# Fitting a minibinder to Rpo4

How can a small protein cover a surface that mixes greasy helices, charged side chains and an exposed strand edge? It has to bury the hydrophobic parts without stranding polar groups away from water. That is the problem posed by Rpo4, a DNA-directed RNA polymerase subunit from a Thermoproteota archaeon.

Target sequence: MEEVKGSRRPISLPEAKEILDRVWSTREEEDLEITQRSIRDYVRRFSKINADKARKLVKFLVEEVGISEKHAIQLVNIVPLTRDEIRVFLFKDYPLLTGEKYDEILRALKAAIEAS

Starting 75-residue minibinder: SLDEEADEIAEEVRELAAELDRLSGGSRAARRRRRELIPGLVFSTAFQVEVAEDDADPDDIEEAFRLPARVEDRL

Co-folded model of the target and the binder:
């Protein structure tokens, strides 16, 4: 790791879960502090797709659909499953997003959750 | 401040939840699913964690959790 903490990237909830599961796997349950257990339980409760699918989905949403990384992560964390629900999260910042794009997003979210 | 950010995000979460409720032509199961999304809305809206690309540190995740926790308390 660089001393300056060089390149930093935002991560999704599934990625946070993957990190905690990996790094804390060497510790027994009772060795985690109460706050740490709360955080681990939170990410496990709300992570809905696996981390590999989440990374690929965020990349697809940013590069192919053209929404911001912040919104892509939000969709990956929440996994809305209808076009109208997706619109709730995107309409304010993307009022011109086409129905075709909404359908692409919906298909990608459904595929990611089914494969997880 | 952290408290001011939490107030703003809590309002945003309430607005998102209200918008989801306005879709209320769905089944009872769909409405229950939407209500269960509220904690996820907090997390997705307030959880802004960045990690080093080659050395993901759980401390960054723990620190980032302060904001969602405060937002959740407001709901």
């Amino acid at each position: 790791m660089e001393e300056v903490k060089g390149s930093r990237r935002p991560i999704s909830l599934p990625e946070a879960k993957e990190i905690l599961d990996r790094v804390w796997s060497t510790r027994e349950e009772e060795d985690l502090e109460i706050t740490q257990r709360s955080i681990r339980d939170y990410v496990r409760r709300f992570s809905k797709i696996n981390a590999d699918k989440a990374r690929k989905l965020v990349k697809f949403l940013v590069e192919e659909v053209g929404i911001s990384e912040k919104h892509a992560i939000q969709l990956v964390n929440i996994v809305p499953l209808t076009r109208d629900e997706i619109r709730v999260f995107l309409f304010k910042d993307y009022p011109l997003l086409t129905g075709e794009k909404y359908d692409e997003i919906l298909r990608a979210l459904k595929a990611a959750i089914e494969a997880s | 401040s952290l408290d001011e950010e939490a107030d703003e995000i809590a309002e945003e979460v309430r607005e998102l939840a209200a918008e989801l409720d306005r879709l209320s032509g769905g089944s009872r199961a769909a409405r229950r699913r939407r209500r269960e999304l509220i904690p996820g809305l907090v997390f997705s809206t307030a959880f802004q964690v960045e990690v080093a690309e080659d050395d993901a540190d759980p401390d960054d995740i723990e620190e980032a959790f302060r904001l969602p926790a405060r937002v959740e308390d407001r709901l």

All structures and binding changes here are computed predictions, not laboratory observations. Each trial makes substitutions in the running best binder, and they carry forward only if predicted binding improves.

## Trial 1

Binder F43, in helix 2, rests against target L13 and Y42. Which binds more strongly, the starting design or a variant with F to M at position 43?

Prediction: The variant appears stronger and becomes the running best. Methionine keeps both contacts and adds target F46, perhaps because a flexible chain fits among aromatic rings more easily.

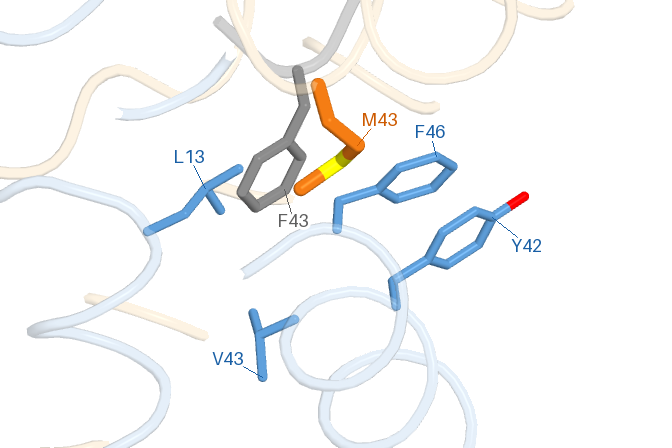
F to M at position 43, with the old side chain gray, the new orange, and target L13, Y42 and F46 blue. Only one of the repeated predictions is pictured each time, with dashes for its possible hydrogen bonds; a bond that most other predictions lack is treated as absent in the text.

## Trial 2

Binder L41, in helix 2, touches target F89. Which way would binding move with L to F at position 41?

Prediction: Sharply downward. The ring adds target I78, but binder L16 loses target F89, and binder T45 loses its hydrogen bond to target Q74. The extra bulk probably displaces its neighbors.

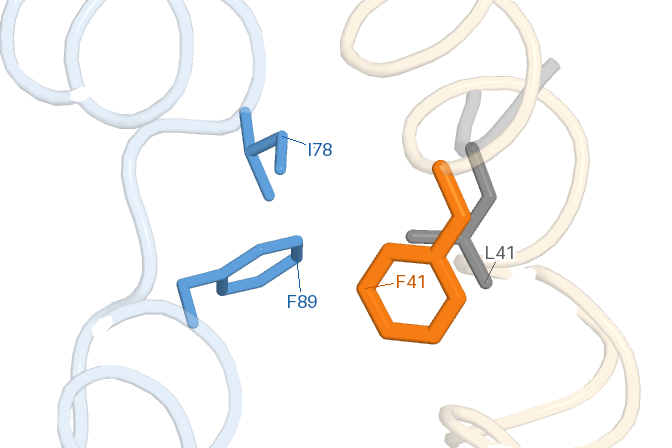
L to F at position 41, beside target I78 and F89.

## Trial 3

Binder E12, in helix 1, grazes target Q74, while P39, in helix 2, meets target F46. Does binding rise with E to D at position 12 and P to L at position 39?

Prediction: No, it falls steeply. Leucine retains target F46, but aspartate has no stable partner, and binder L16 and T45 lose target F89 and Q74. Either substitution could be responsible.

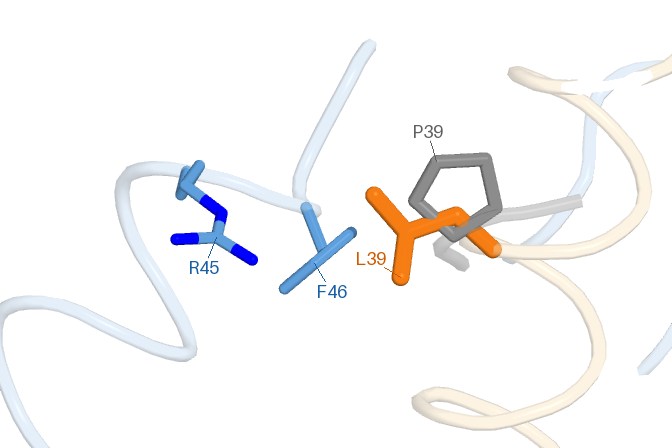
P to L at position 39, near target R45 and F46.

## Trial 4

Binder L20, in helix 1, contacts target E85, V88 and F89; E72, in helix 3, hydrogen-bonds to target Y42. Is combining L to W at position 20 with E to R at position 72 helpful or harmful?

Prediction: Very harmful. Tryptophan gives up target V88, and arginine forfeits the hydrogen bond. Crowding, the missing acceptor or both may explain the drop.

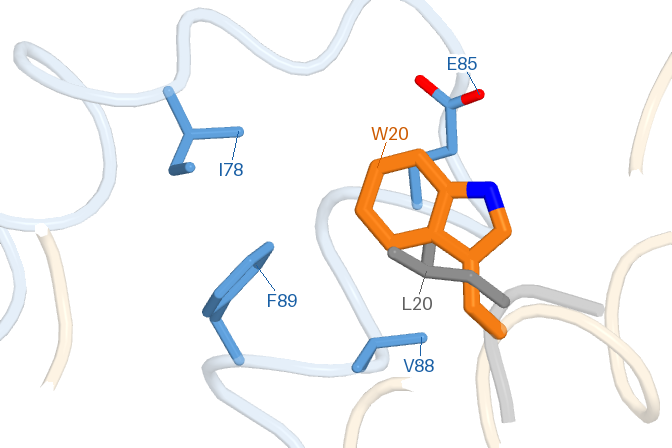
L to W at position 20, near target E85, V88 and F89.

## Trial 5

Binder P39 leans on target F46, while loop residue V49 touches target I11 and shares a backbone hydrogen bond with it. Do P to S at position 39 and V to A at position 49 make a better binder?

Prediction: Yes, and both join the running best. Serine only brushes target R45 and F46, while alanine preserves both interactions with target I11. Binder E15 gains a salt bridge to target K92, and binder I61 reaches target I11. Smaller side chains may let the binder settle, though neither substitution can take individual credit.

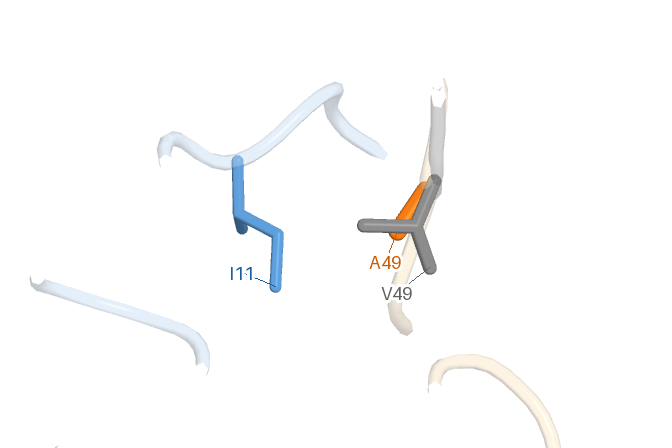
V to A at position 49, beside target I11.

## Trial 6

Binder G40, in helix 2, skims target F46 and I78; F65, in helix 3, sits against target I39, Y42 and V43. How does G to P at position 40 with F to Y at position 65 rank against the running best?

Prediction: The running best binds far more strongly. Proline presses on target F46, which binder M43 loses, and tyrosine loses target V43. Lacking a backbone NH, proline may distort the helix.

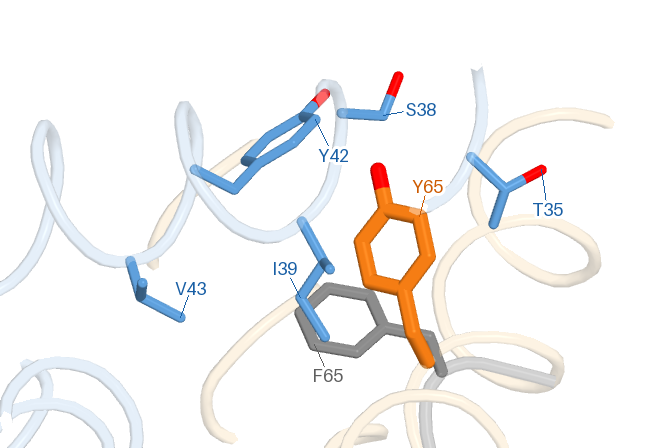
F to Y at position 65, near target I39, Y42 and V43.

## Trial 7

Binder A52, on the strand, makes only glancing contact with target S7 and R8. Where would A to D at position 52 take binding?

Prediction: Probably nowhere, so alanine stays. Aspartate is equally detached, suggesting that its charge remains in water.

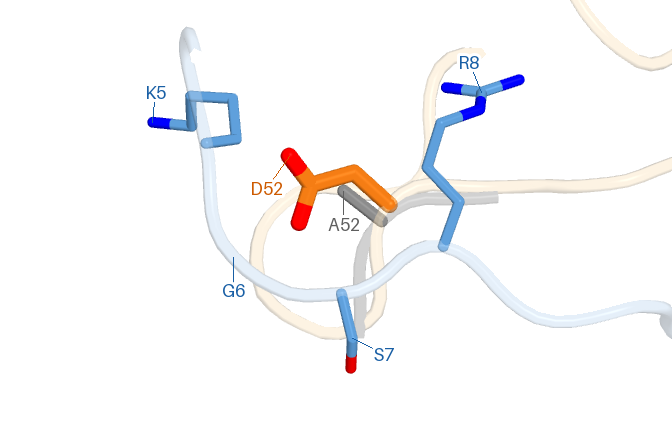
A to D at position 52, near target S7 and R8.

## Trial 8

Binder E62, in helix 3, lies against target W24 and I39 and hydrogen-bonds to target Q36. Does E to D at position 62 raise binding?

Prediction: No, it drops sharply. Aspartate hydrogen-bonds to target W24 and Q36 and forms a salt bridge with target R27, but loses the packing. Glutamate's extra methylene apparently provides a fit that new polar contacts cannot replace.

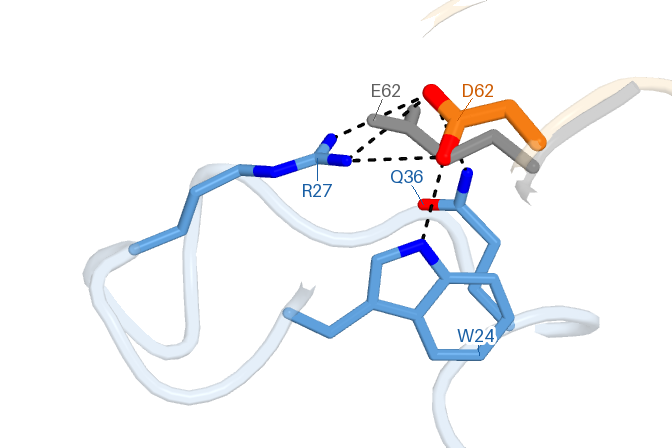
E to D at position 62 near target W24, R27 and Q36, with the old binder overlaid on the new pose.

## Trial 9

Binder L41 touches target F89; loop residue E53 lies along target S7 and R9, with a backbone hydrogen bond to the serine. Do L to F at position 41 and E to G at position 53 help or harm?

Prediction: They harm greatly. Phenylalanine adds target Q74 and I78, but binder E19 and L20 shed contacts, again suggesting crowding. Glycine loses the backbone bond, possibly by loosening the loop.

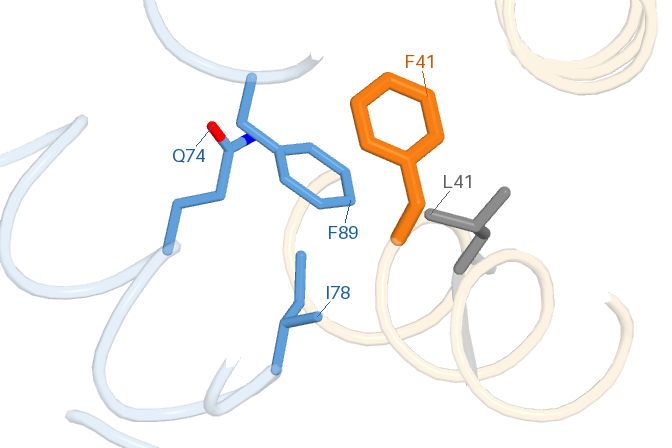
L to F at position 41, among target Q74, I78 and F89.

## Trial 10

Binder G40 lightly touches target F46 and I78, as binder A52 does target S7 and R8. Is a version with G to P at position 40 and A to D at position 52 a better binder?

Prediction: No, it is much poorer. Proline meets target F46 and aspartate stays peripheral, while polar links to target K92 and Q74 disappear. Since aspartate alone looks neutral, proline is the likely cause.

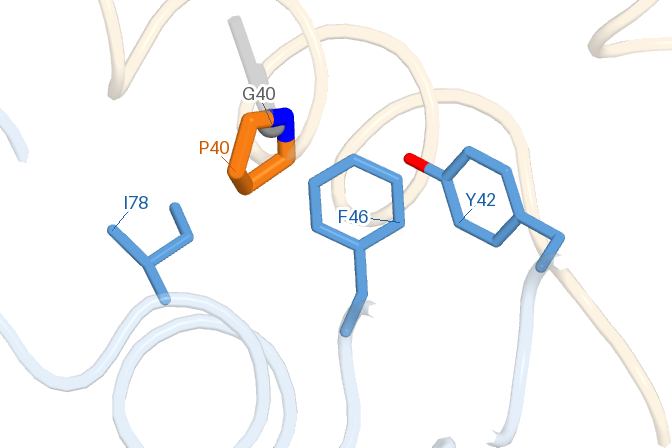
G to P at position 40, near target Y42, F46 and I78.

## Trial 11

Binder M43 contacts target L13, Y42 and F46; I61, in helix 3, contacts target I11, A16, I19 and L20. Which is stronger, the running best or a variant with M to I at position 43 and I to V at position 61?

Prediction: They look equivalent, so the running best stands. Isoleucine keeps methionine's partners, and valine loses only target I11. Similar aliphatic side chains seem tolerated, at least together.

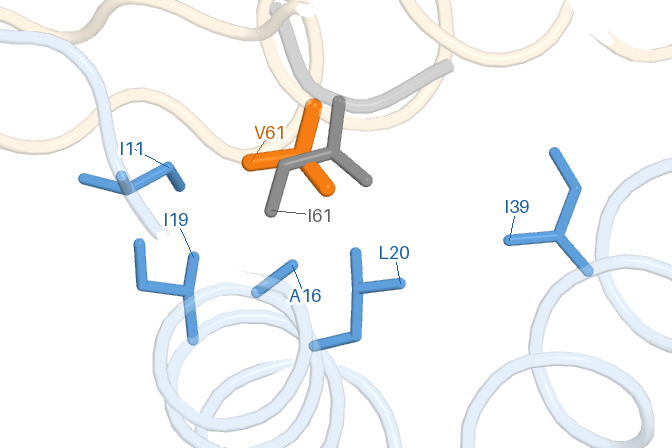
I to V at position 61, among target I11, A16, I19 and L20.

## Trial 12

Binder L16, in helix 1, covers target V88 and F89, and loop residue F47 covers target L13 and A16. Which way would binding go with L to K at position 16 and F to L at position 47?

Prediction: Far downward. Lysine keeps the same neighbors, while leucine no longer reaches target A16. Both a charge beside hydrophobic groups and reduced coverage could be costly.

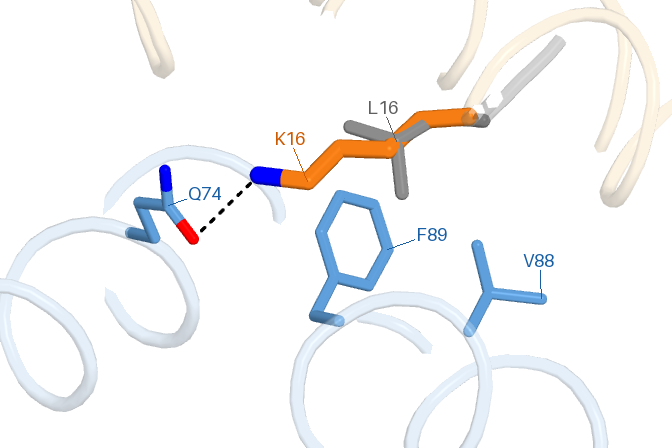
L to K at position 16, near target Q74, V88 and F89.

## Trial 13

Binder L37, in helix 2, nestles against target I78, P80 and E85, and binder F65 against target I39, Y42 and V43. Does binding rise after L to F at position 37 and F to M at position 65?

Prediction: No, it falls. Phenylalanine finds no lasting contact, and methionine loses target V43. A new salt bridge from binder E36 to target R45 apparently cannot offset the lost packing.

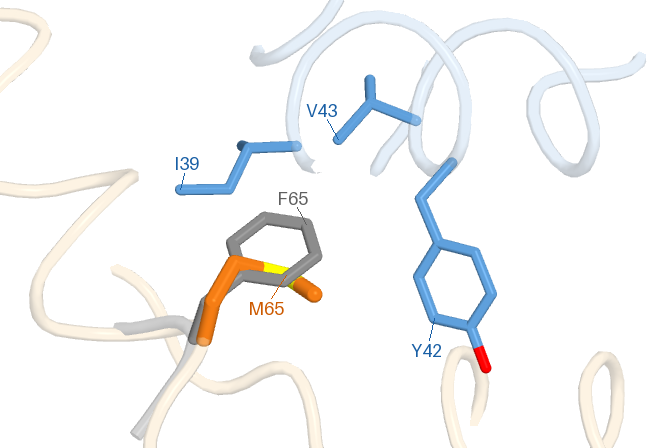
F to M at position 65, beside target I39, Y42 and V43.

## Trial 14

Binder R33, in helix 2, touches target L81 and forms a salt bridge with target E85. On the strand, binder E50 contacts target R9 and P10 and makes a backbone hydrogen bond with target R8. Are R to E at position 33 and E to L at position 50 helpful or harmful?

Prediction: Harmful. Leucine preserves the strand contacts, but the new glutamate disengages, plausibly repelled by target E85. The pairing leaves each substitution's share uncertain.

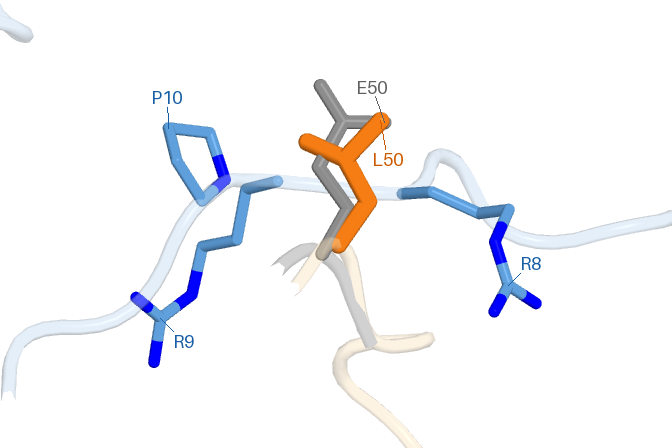
E to L at position 50, alongside target R8, R9 and P10.

## Trial 15

Binder F65 sits against target I39, Y42 and V43. Does F to Y at position 65, on its own, make a better binder?

Prediction: No, they are on par, and phenylalanine stays. Tyrosine loses target V43, but its ring keeps the other contacts, which seem sufficient. This further implicates proline in trial 6.

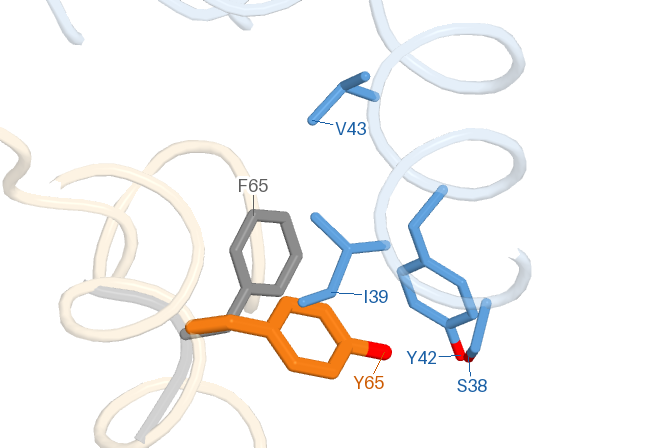
F to Y at position 65, near target S38, I39, Y42 and V43.

## Trial 16

Binder R33 engages target L81 and E85, while binder L37 meets target I78, P80 and E85. How does R to K at position 33 with L to M at position 37 compare with the running best?

Prediction: The running best binds far more strongly. Neither new side chain holds a steady target contact. Charge and hydrophobic character are conserved, so reach and shape probably matter.

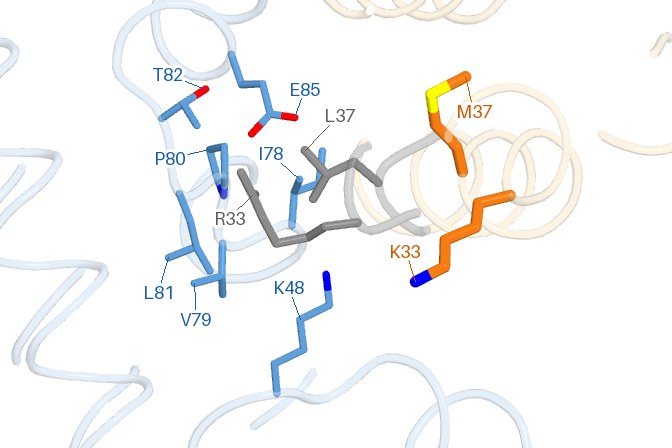
R to K at position 33 and L to M at position 37, near target I78, P80, L81 and E85.

## What this target wants

The overall best design comes from trial 5. It carries P to S at position 39, F to M at position 43 and V to A at position 49, and is predicted to bind far better than the start.

Final sequence: SLDEEADEIAEEVRELAAELDRLSGGSRAARRRRRELISGLVMSTAFQAEVAEDDADPDDIEEAFRLPARVEDRL

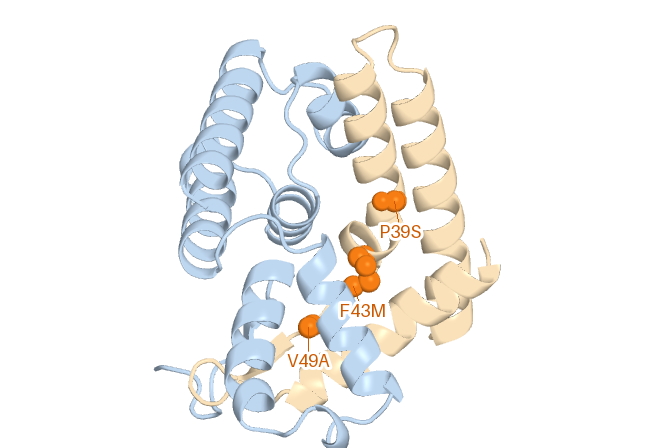
The final complex, with the target pale blue, the binder pale orange and substituted side chains as orange spheres.

The predictions favor closely fitted hydrophobic side chains. Binder leucines 16, 20, 37 and 41 cover the patch around target I78, V88 and F89. Methionine at position 43 reaches target F46, as does isoleucine. Binder F47 and an aliphatic residue at 61 cover the area around target A16, while phenylalanine or tyrosine at 65 suits target I39 and Y42. Serine at 39 and alanine at 49 are favored as a pair.

For polar contacts, the predictions favor arginine at 33 facing target E85, glutamate at 62 beside target W24 and Q36, and intact backbone pairing between binder residues 49 to 53 and the target's strand edge.

They argue against phenylalanine at 41, aspartate at 62 and, very likely, proline at 40. Paired substitutions also suggest caution with charge at 16, bulk at 20, glycine at 53, and even conservative replacements at 33 and 37.